The target is an antibiotic biosynthesis monooxygenase family protein from Halobacteriales, possibly a single domain of it. Its binding site combines beta strands with neighboring helices and loops, offering aromatic side chains, several acidic ones and exposed backbone. The binder is an 89-residue minibinder.

Target sequence: MIVVANRFDVDDEHSAAFVEQFKETSDHLTEHEGFRGFKVLTPEKADTHVSLTFWRSRDDFDAWVNSEDFAEAHEGDSLSDMMNAHPELEIHEVAFERESTEVIPTAE

Starting binder: SPEWESIKVKLNGKSVWFNARKNKDGSYDVKMVYLINPSSIEVDARLVPDPETKGYKVVITGMPEGLPEKARKEIIKALEALAEYLKNQ

All structures and binding effects here are model predictions, so experiments might show something different.

## Variant 1: S39M

Is S39M an improvement or a regression over the starting design?

Prediction: a regression. Binder Ser39, on strand 4, hydrogen bonds to the target's Thr53 and rests against Trp64. Methionine reaches further, to the target's Val4, Trp55 and Phe61, but gives up the hydrogen bond. The extra nonpolar contact apparently does not make up for the lost hydroxyl or the added bulk.

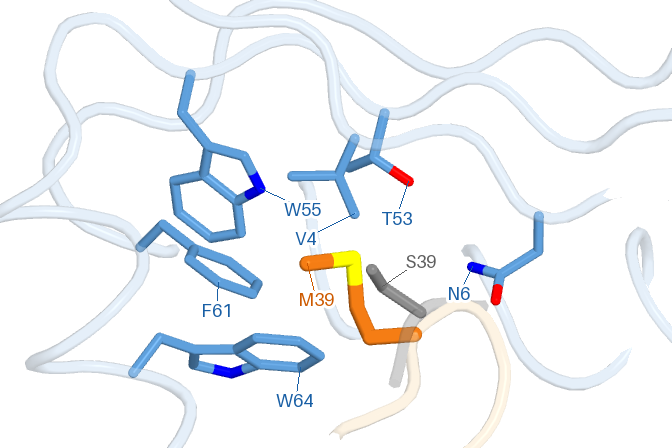
S39M near target Thr53, Trp55, Phe61 and Trp64, with the old side chain gray, the new one orange and target residues blue. Throughout, dashed lines are the polar contacts of just the one model drawn; the description keeps to bonds found in a majority of the models.

## Variant 2: L67V

Does L67V make the binder stick better?

Prediction: no, binding stays roughly where it was. Leu67, in a binder loop, lies against the target's Val65 and Phe70 and makes a backbone hydrogen bond to Asn66. The shorter valine only grazes them. New contacts elsewhere, including binder Pro68 against target Phe70, may compensate.

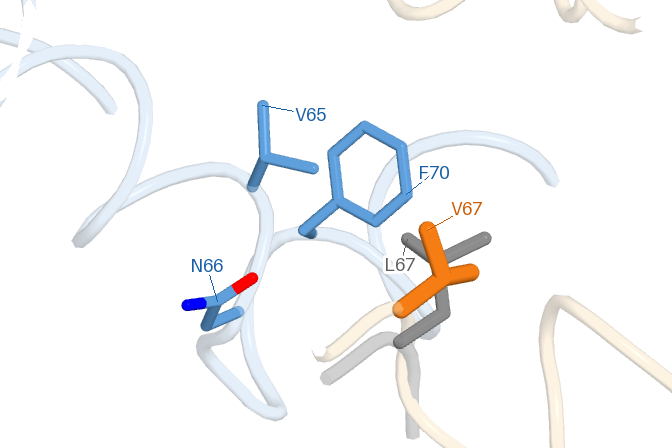
L67V beside target Val65, Asn66 and Phe70.

## Variant 3: I36R+S39T

What's the likely effect of I36R+S39T?

Prediction: a gain in binding. Binder Ile36, on strand 3, has no stable target contact, whereas arginine lies against the target's Phe70 and Ala73 and hydrogen bonds to the Ala73 backbone. Binder Thr39 keeps serine's packing but shifts its hydrogen bond from target Thr53 to Trp64. Either substitution could contribute, and both carry forward in the best design so far.

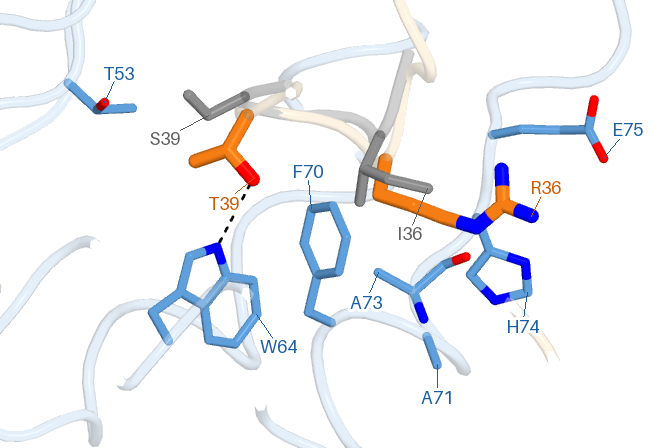
I36R+S39T among target Thr53, Trp64, Phe70 and Ala73.

## Variant 4: K14R+F18R

Does K14R+F18R improve on the best design so far, or set it back?

Prediction: it sets it back. On binder strand 2, Lys14 forms a salt bridge with the target's Asp77, which arginine merely touches. Position 18 skims target His86 either way. Binder Lys10 also loses its salt bridge to target Asp81, and binder Ser15 its hydrogen bonds. These polar losses may explain the result, though neither substitution can be blamed alone.

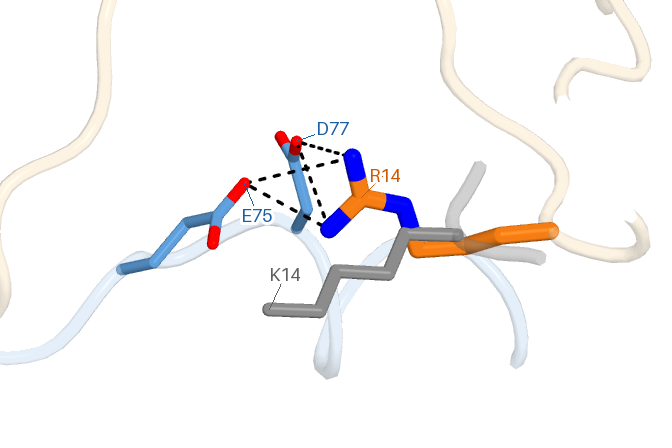
K14R near target Glu75 and Asp77.

## Variant 5: L35M

Would L35M tighten binding?

Prediction: no, it stays about the same. Binder Leu35, on strand 3, sits against the target's Phe8. Methionine keeps that contact and adds Met83, but binder Glu74 now lies near target Glu75, and repulsion could offset any benefit.

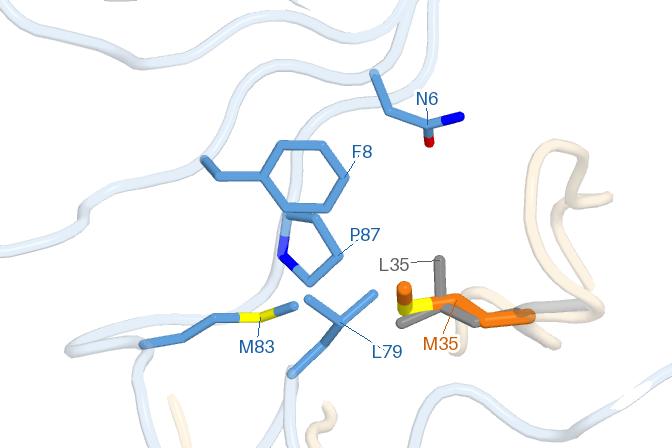
L35M with target Phe8 and Met83.

## Variant 6: S40A

What should we expect from S40A?

Prediction: no real change. Binder Ser40, on strand 4, hydrogen bonds to the target's Asn6. Alanine loses that bond and only brushes the surface. The bond seems to be worth little, perhaps because it replaces similar bonds to water.

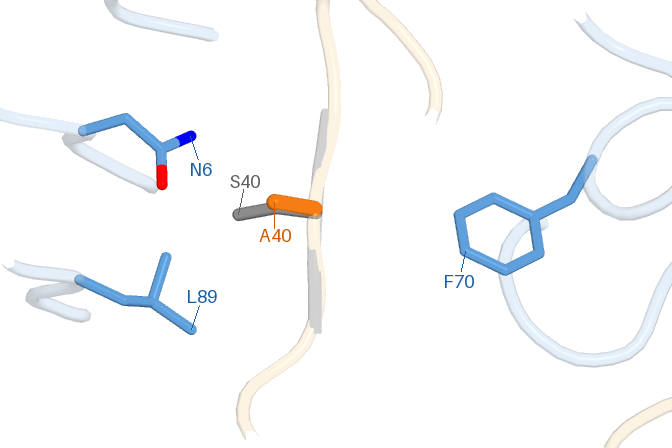
S40A near target Asn6 and Leu89.

## Variant 7: R36H

Is R36H a step forward or back?

Prediction: a step back. Like binder Arg36, histidine touches the target's Phe70 and Ala73, and it hydrogen bonds to both backbones. However, binder Thr39 loses its bond to target Trp64. The shorter, stiffer side chain may reach its partners at the expense of the fit nearby.

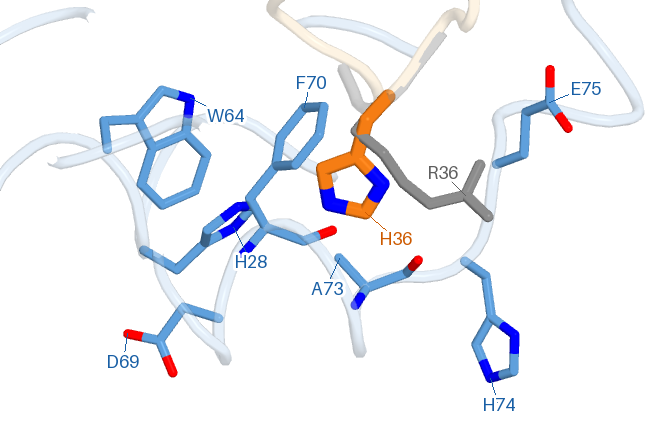
R36H beside target Phe70 and Ala73.

## Variant 8: Y34W

Does Y34W help the binder hold on?

Prediction: no, binding is about level. Binder Tyr34, on strand 3, leans on the target's Phe70, and so does tryptophan. The larger ring finds no additional partner.

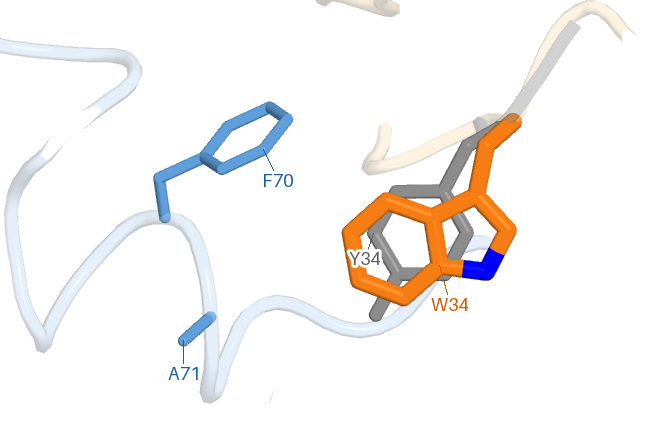
Y34W near target Phe70 and Ala71.

## Variant 9: M32H

What is M32H likely to do?

Prediction: improve binding. Methionine and histidine alike make only glancing contact with the target's His86 from binder strand 3, so the local contacts don't explain the gain. The effect may be indirect, since binder Arg36 adds a hydrogen bond to the target's Ala71 backbone. His32 joins Arg36 and Thr39 in the best design so far.

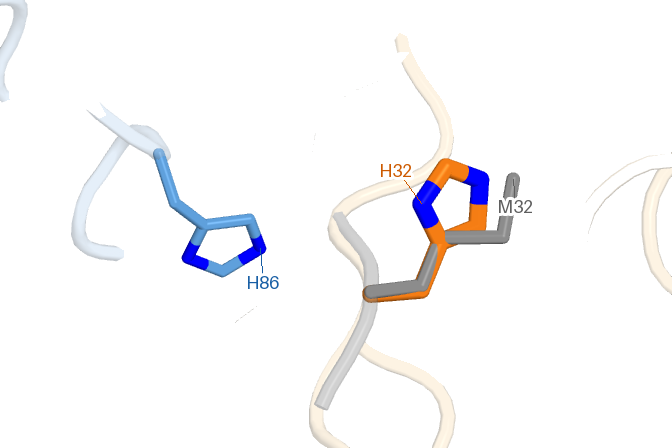
M32H next to target His86.

## Variant 10: L35V+R36D

Is L35V+R36D an improvement or a regression?

Prediction: a large regression. Binder Val35 loses leucine's contact with the target's Phe8, and Asp36 loses arginine's bonds to the Ala71 and Ala73 backbone. Both hydrogen bond to target His74 instead, while the bond from binder Thr39 to target Trp64 disappears. Aspartate cannot donate to backbone carbonyls and brings negative charge to an acidic region, a plausible cost, though the valine may share the blame.

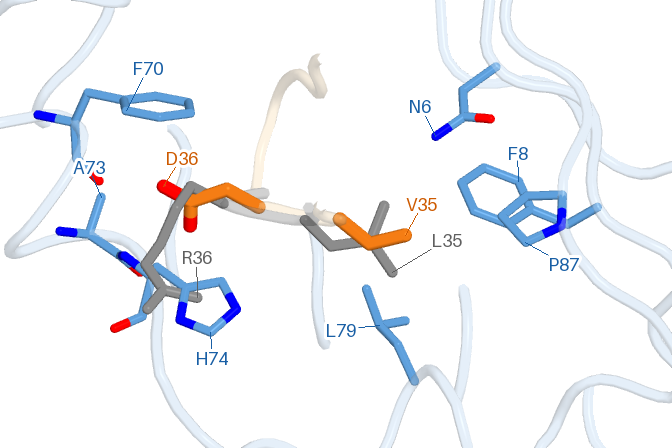
L35V+R36D among target Phe8, Phe70, Ala73 and His74.

## Variant 11: R36H

With binder His32 in place, does R36H make the binder stick better?

Prediction: no, it makes binding worse. Histidine bonds to the target's Phe70 and Ala73 backbone, where arginine bonds to Ala71 and Ala73. Binder Thr39 again loses its bond to target Trp64, supporting the idea that position 36 influences how its neighbors sit.

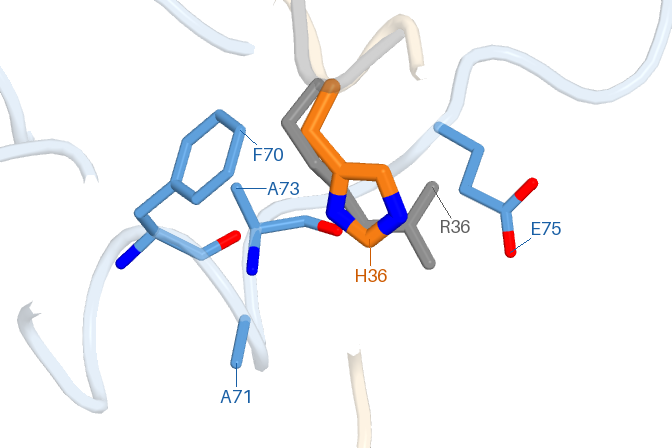
R36H with target Phe70, Ala71, Ala73 and Glu75.

## Variant 12: R36P+I41A

What's the likely effect of R36P+I41A?

Prediction: a large loss in binding. The binder adopts a different pose, with neither new residue in steady contact. Proline removes Arg36's hydrogen bonds and suits strands poorly, while alanine removes the packing of strand 4's Ile41 against the target's Val65 and Phe70. Either could dislodge the binder.

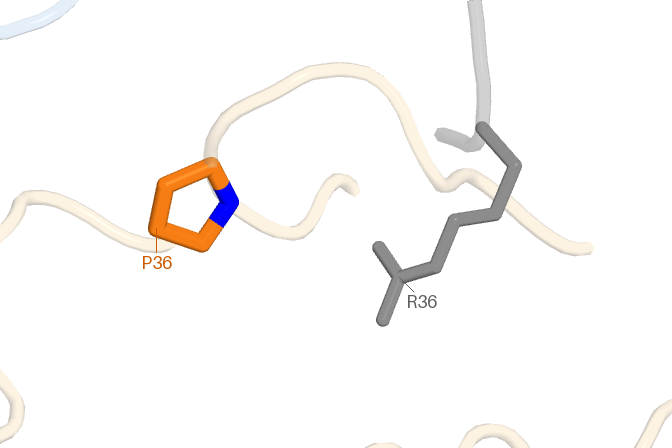
R36P, with the old binder laid onto the new pose and no target residue close enough to draw.

## Variant 13: T39S

Does T39S come out ahead of the best design so far, or behind?

Prediction: far behind. Binder Thr39 nestles against the target's Leu29, Trp64 and Phe70 and hydrogen bonds to Trp64. Serine loses this, retaining only light contact with target Phe61 and Phe70. This reversal isolates threonine's contribution in the current design: its methyl group probably fills space and helps orient the hydroxyl.

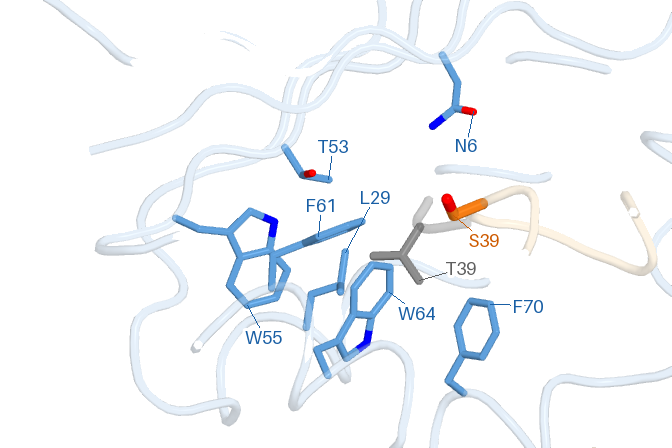
T39S among target Leu29, Phe61, Trp64 and Phe70.

## Variant 14: T39L+E42K

Would T39L+E42K strengthen binding?

Prediction: no, it makes binding much worse. Binder Leu39 adds contacts with the target's Thr53 and Trp55 but cannot hydrogen bond to Trp64. Further along strand 4, Lys42 rests on target Leu89, which glutamate only grazes. The result echoes S39M, suggesting that bulk is no substitute for threonine's fit, although the charge reversal may also contribute.

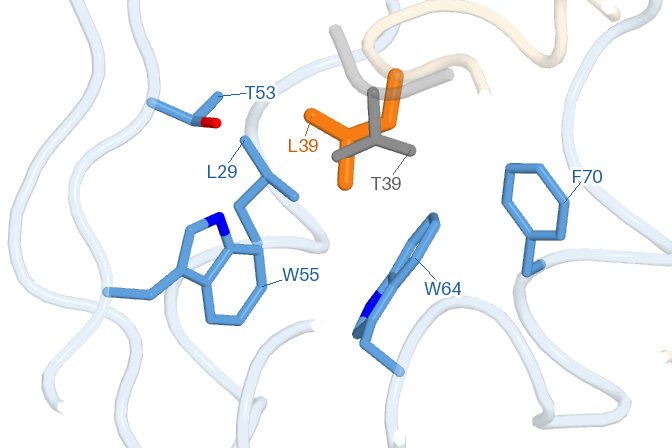
T39L among target Leu29, Thr53, Trp55, Trp64 and Phe70.

## Variant 15: E42Q

What should we expect from E42Q?

Prediction: no real change. Binder Glu42 skims the target's His86 and Leu89, and glutamine just Leu89. The negative charge appears dispensable at this peripheral position.

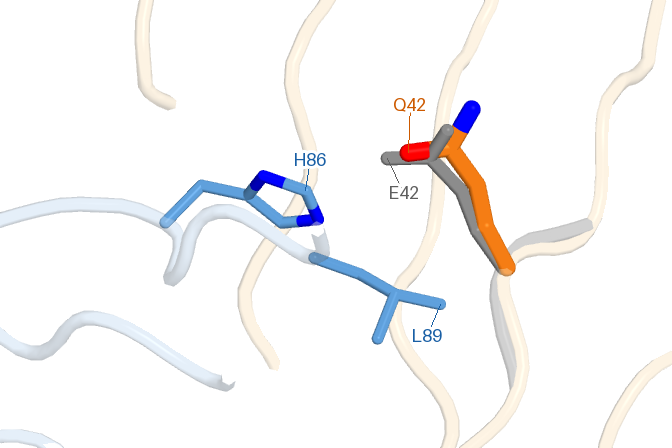
E42Q near target His86 and Leu89.

## Variant 16: S15N

Is S15N an improvement or a regression?

Prediction: neither, it performs on par. Binder Ser15, on strand 2, touches the target's Ser80 and Asp81, bonding to Asp81 through both side chain and backbone. Asparagine loses the backbone bond but keeps the Ser80 contact and one bond to Asp81, a similar polar arrangement.

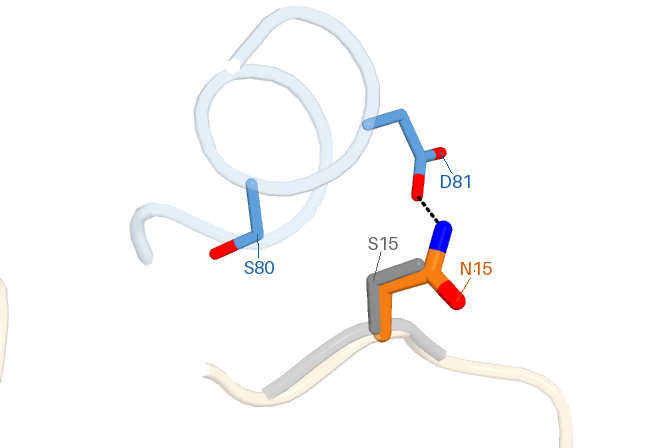
S15N beside target Ser80 and Asp81.

## Variant 17: Y34E

Does Y34E give a better grip on the target?

Prediction: no, binding stays roughly where it was. Glutamate abandons binder Tyr34's contact with the target's Phe70 and finds no steady replacement. Together with Y34W, this suggests the ring contributes little, perhaps because other binder residues already cover target Phe70.

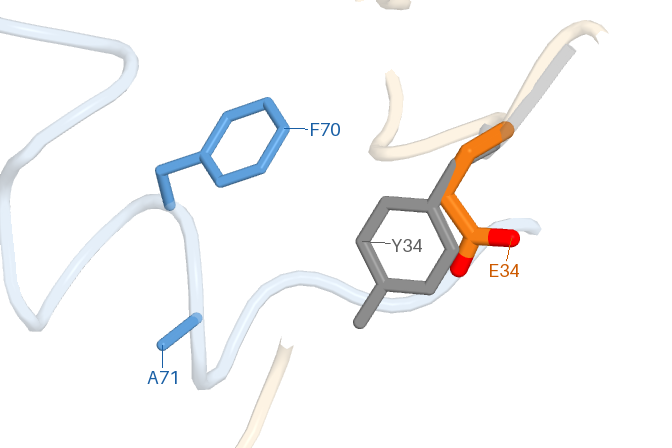
Y34E near target Phe70 and Ala71.

## Variant 18: S15Y

What is S15Y likely to do?

Prediction: change little. Tyrosine gives up binder Ser15's bonds to the target's Asp81, leaving a backbone hydrogen bond to target Ser80. Those side-chain contacts therefore seem optional.

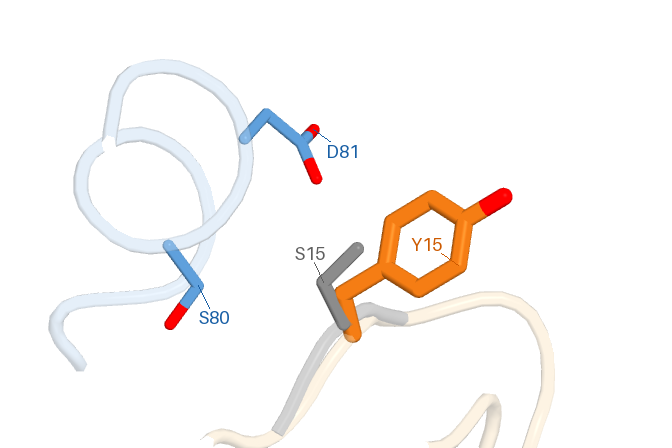
S15Y beside target Ser80 and Asp81.

## What this target wants

The best design overall is variant 9, carrying M32H+I36R+S39T. It is predicted to bind far better than the start, with a confidently modeled interface.

Final binder: SPEWESIKVKLNGKSVWFNARKNKDGSYDVKHVYLRNPTSIEVDARLVPDPETKGYKVVITGMPEGLPEKARKEIIKALEALAEYLKNQ

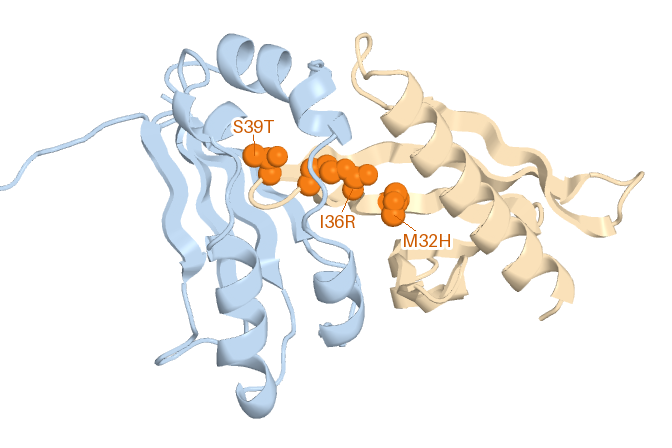
The final complex, with the target pale blue, the binder pale orange and side chains that differ from the start as orange spheres.

The predictions favor threonine at binder position 39, compact enough to fit among the target's Leu29, Trp64 and Phe70 while hydrogen bonding to Trp64. At position 36 they favor arginine, a long donor that reaches the target's Ala71 and Ala73 backbone. Histidine beats methionine at position 32, for reasons that remain unclear.

Around these, binder Pro38 and Ile41 supply nonpolar packing, Trp17 covers the target's Met83 to His86, and Asn19, Lys31 and Val33 hydrogen bond to target His86. None is tested alone, so their importance is inferred from the structure. Binder positions 15, 34, 35, 40, 42 and 67 tolerate the single substitutions tried, with no predicted gain.

The predictions argue against serine or methionine at binder position 39, histidine at 36, and the pairs K14R+F18R, L35V+R36D, R36P+I41A and T39L+E42K. Above all, they favor preserving the fit of binder residues 36 to 39 over simply touching more of the target.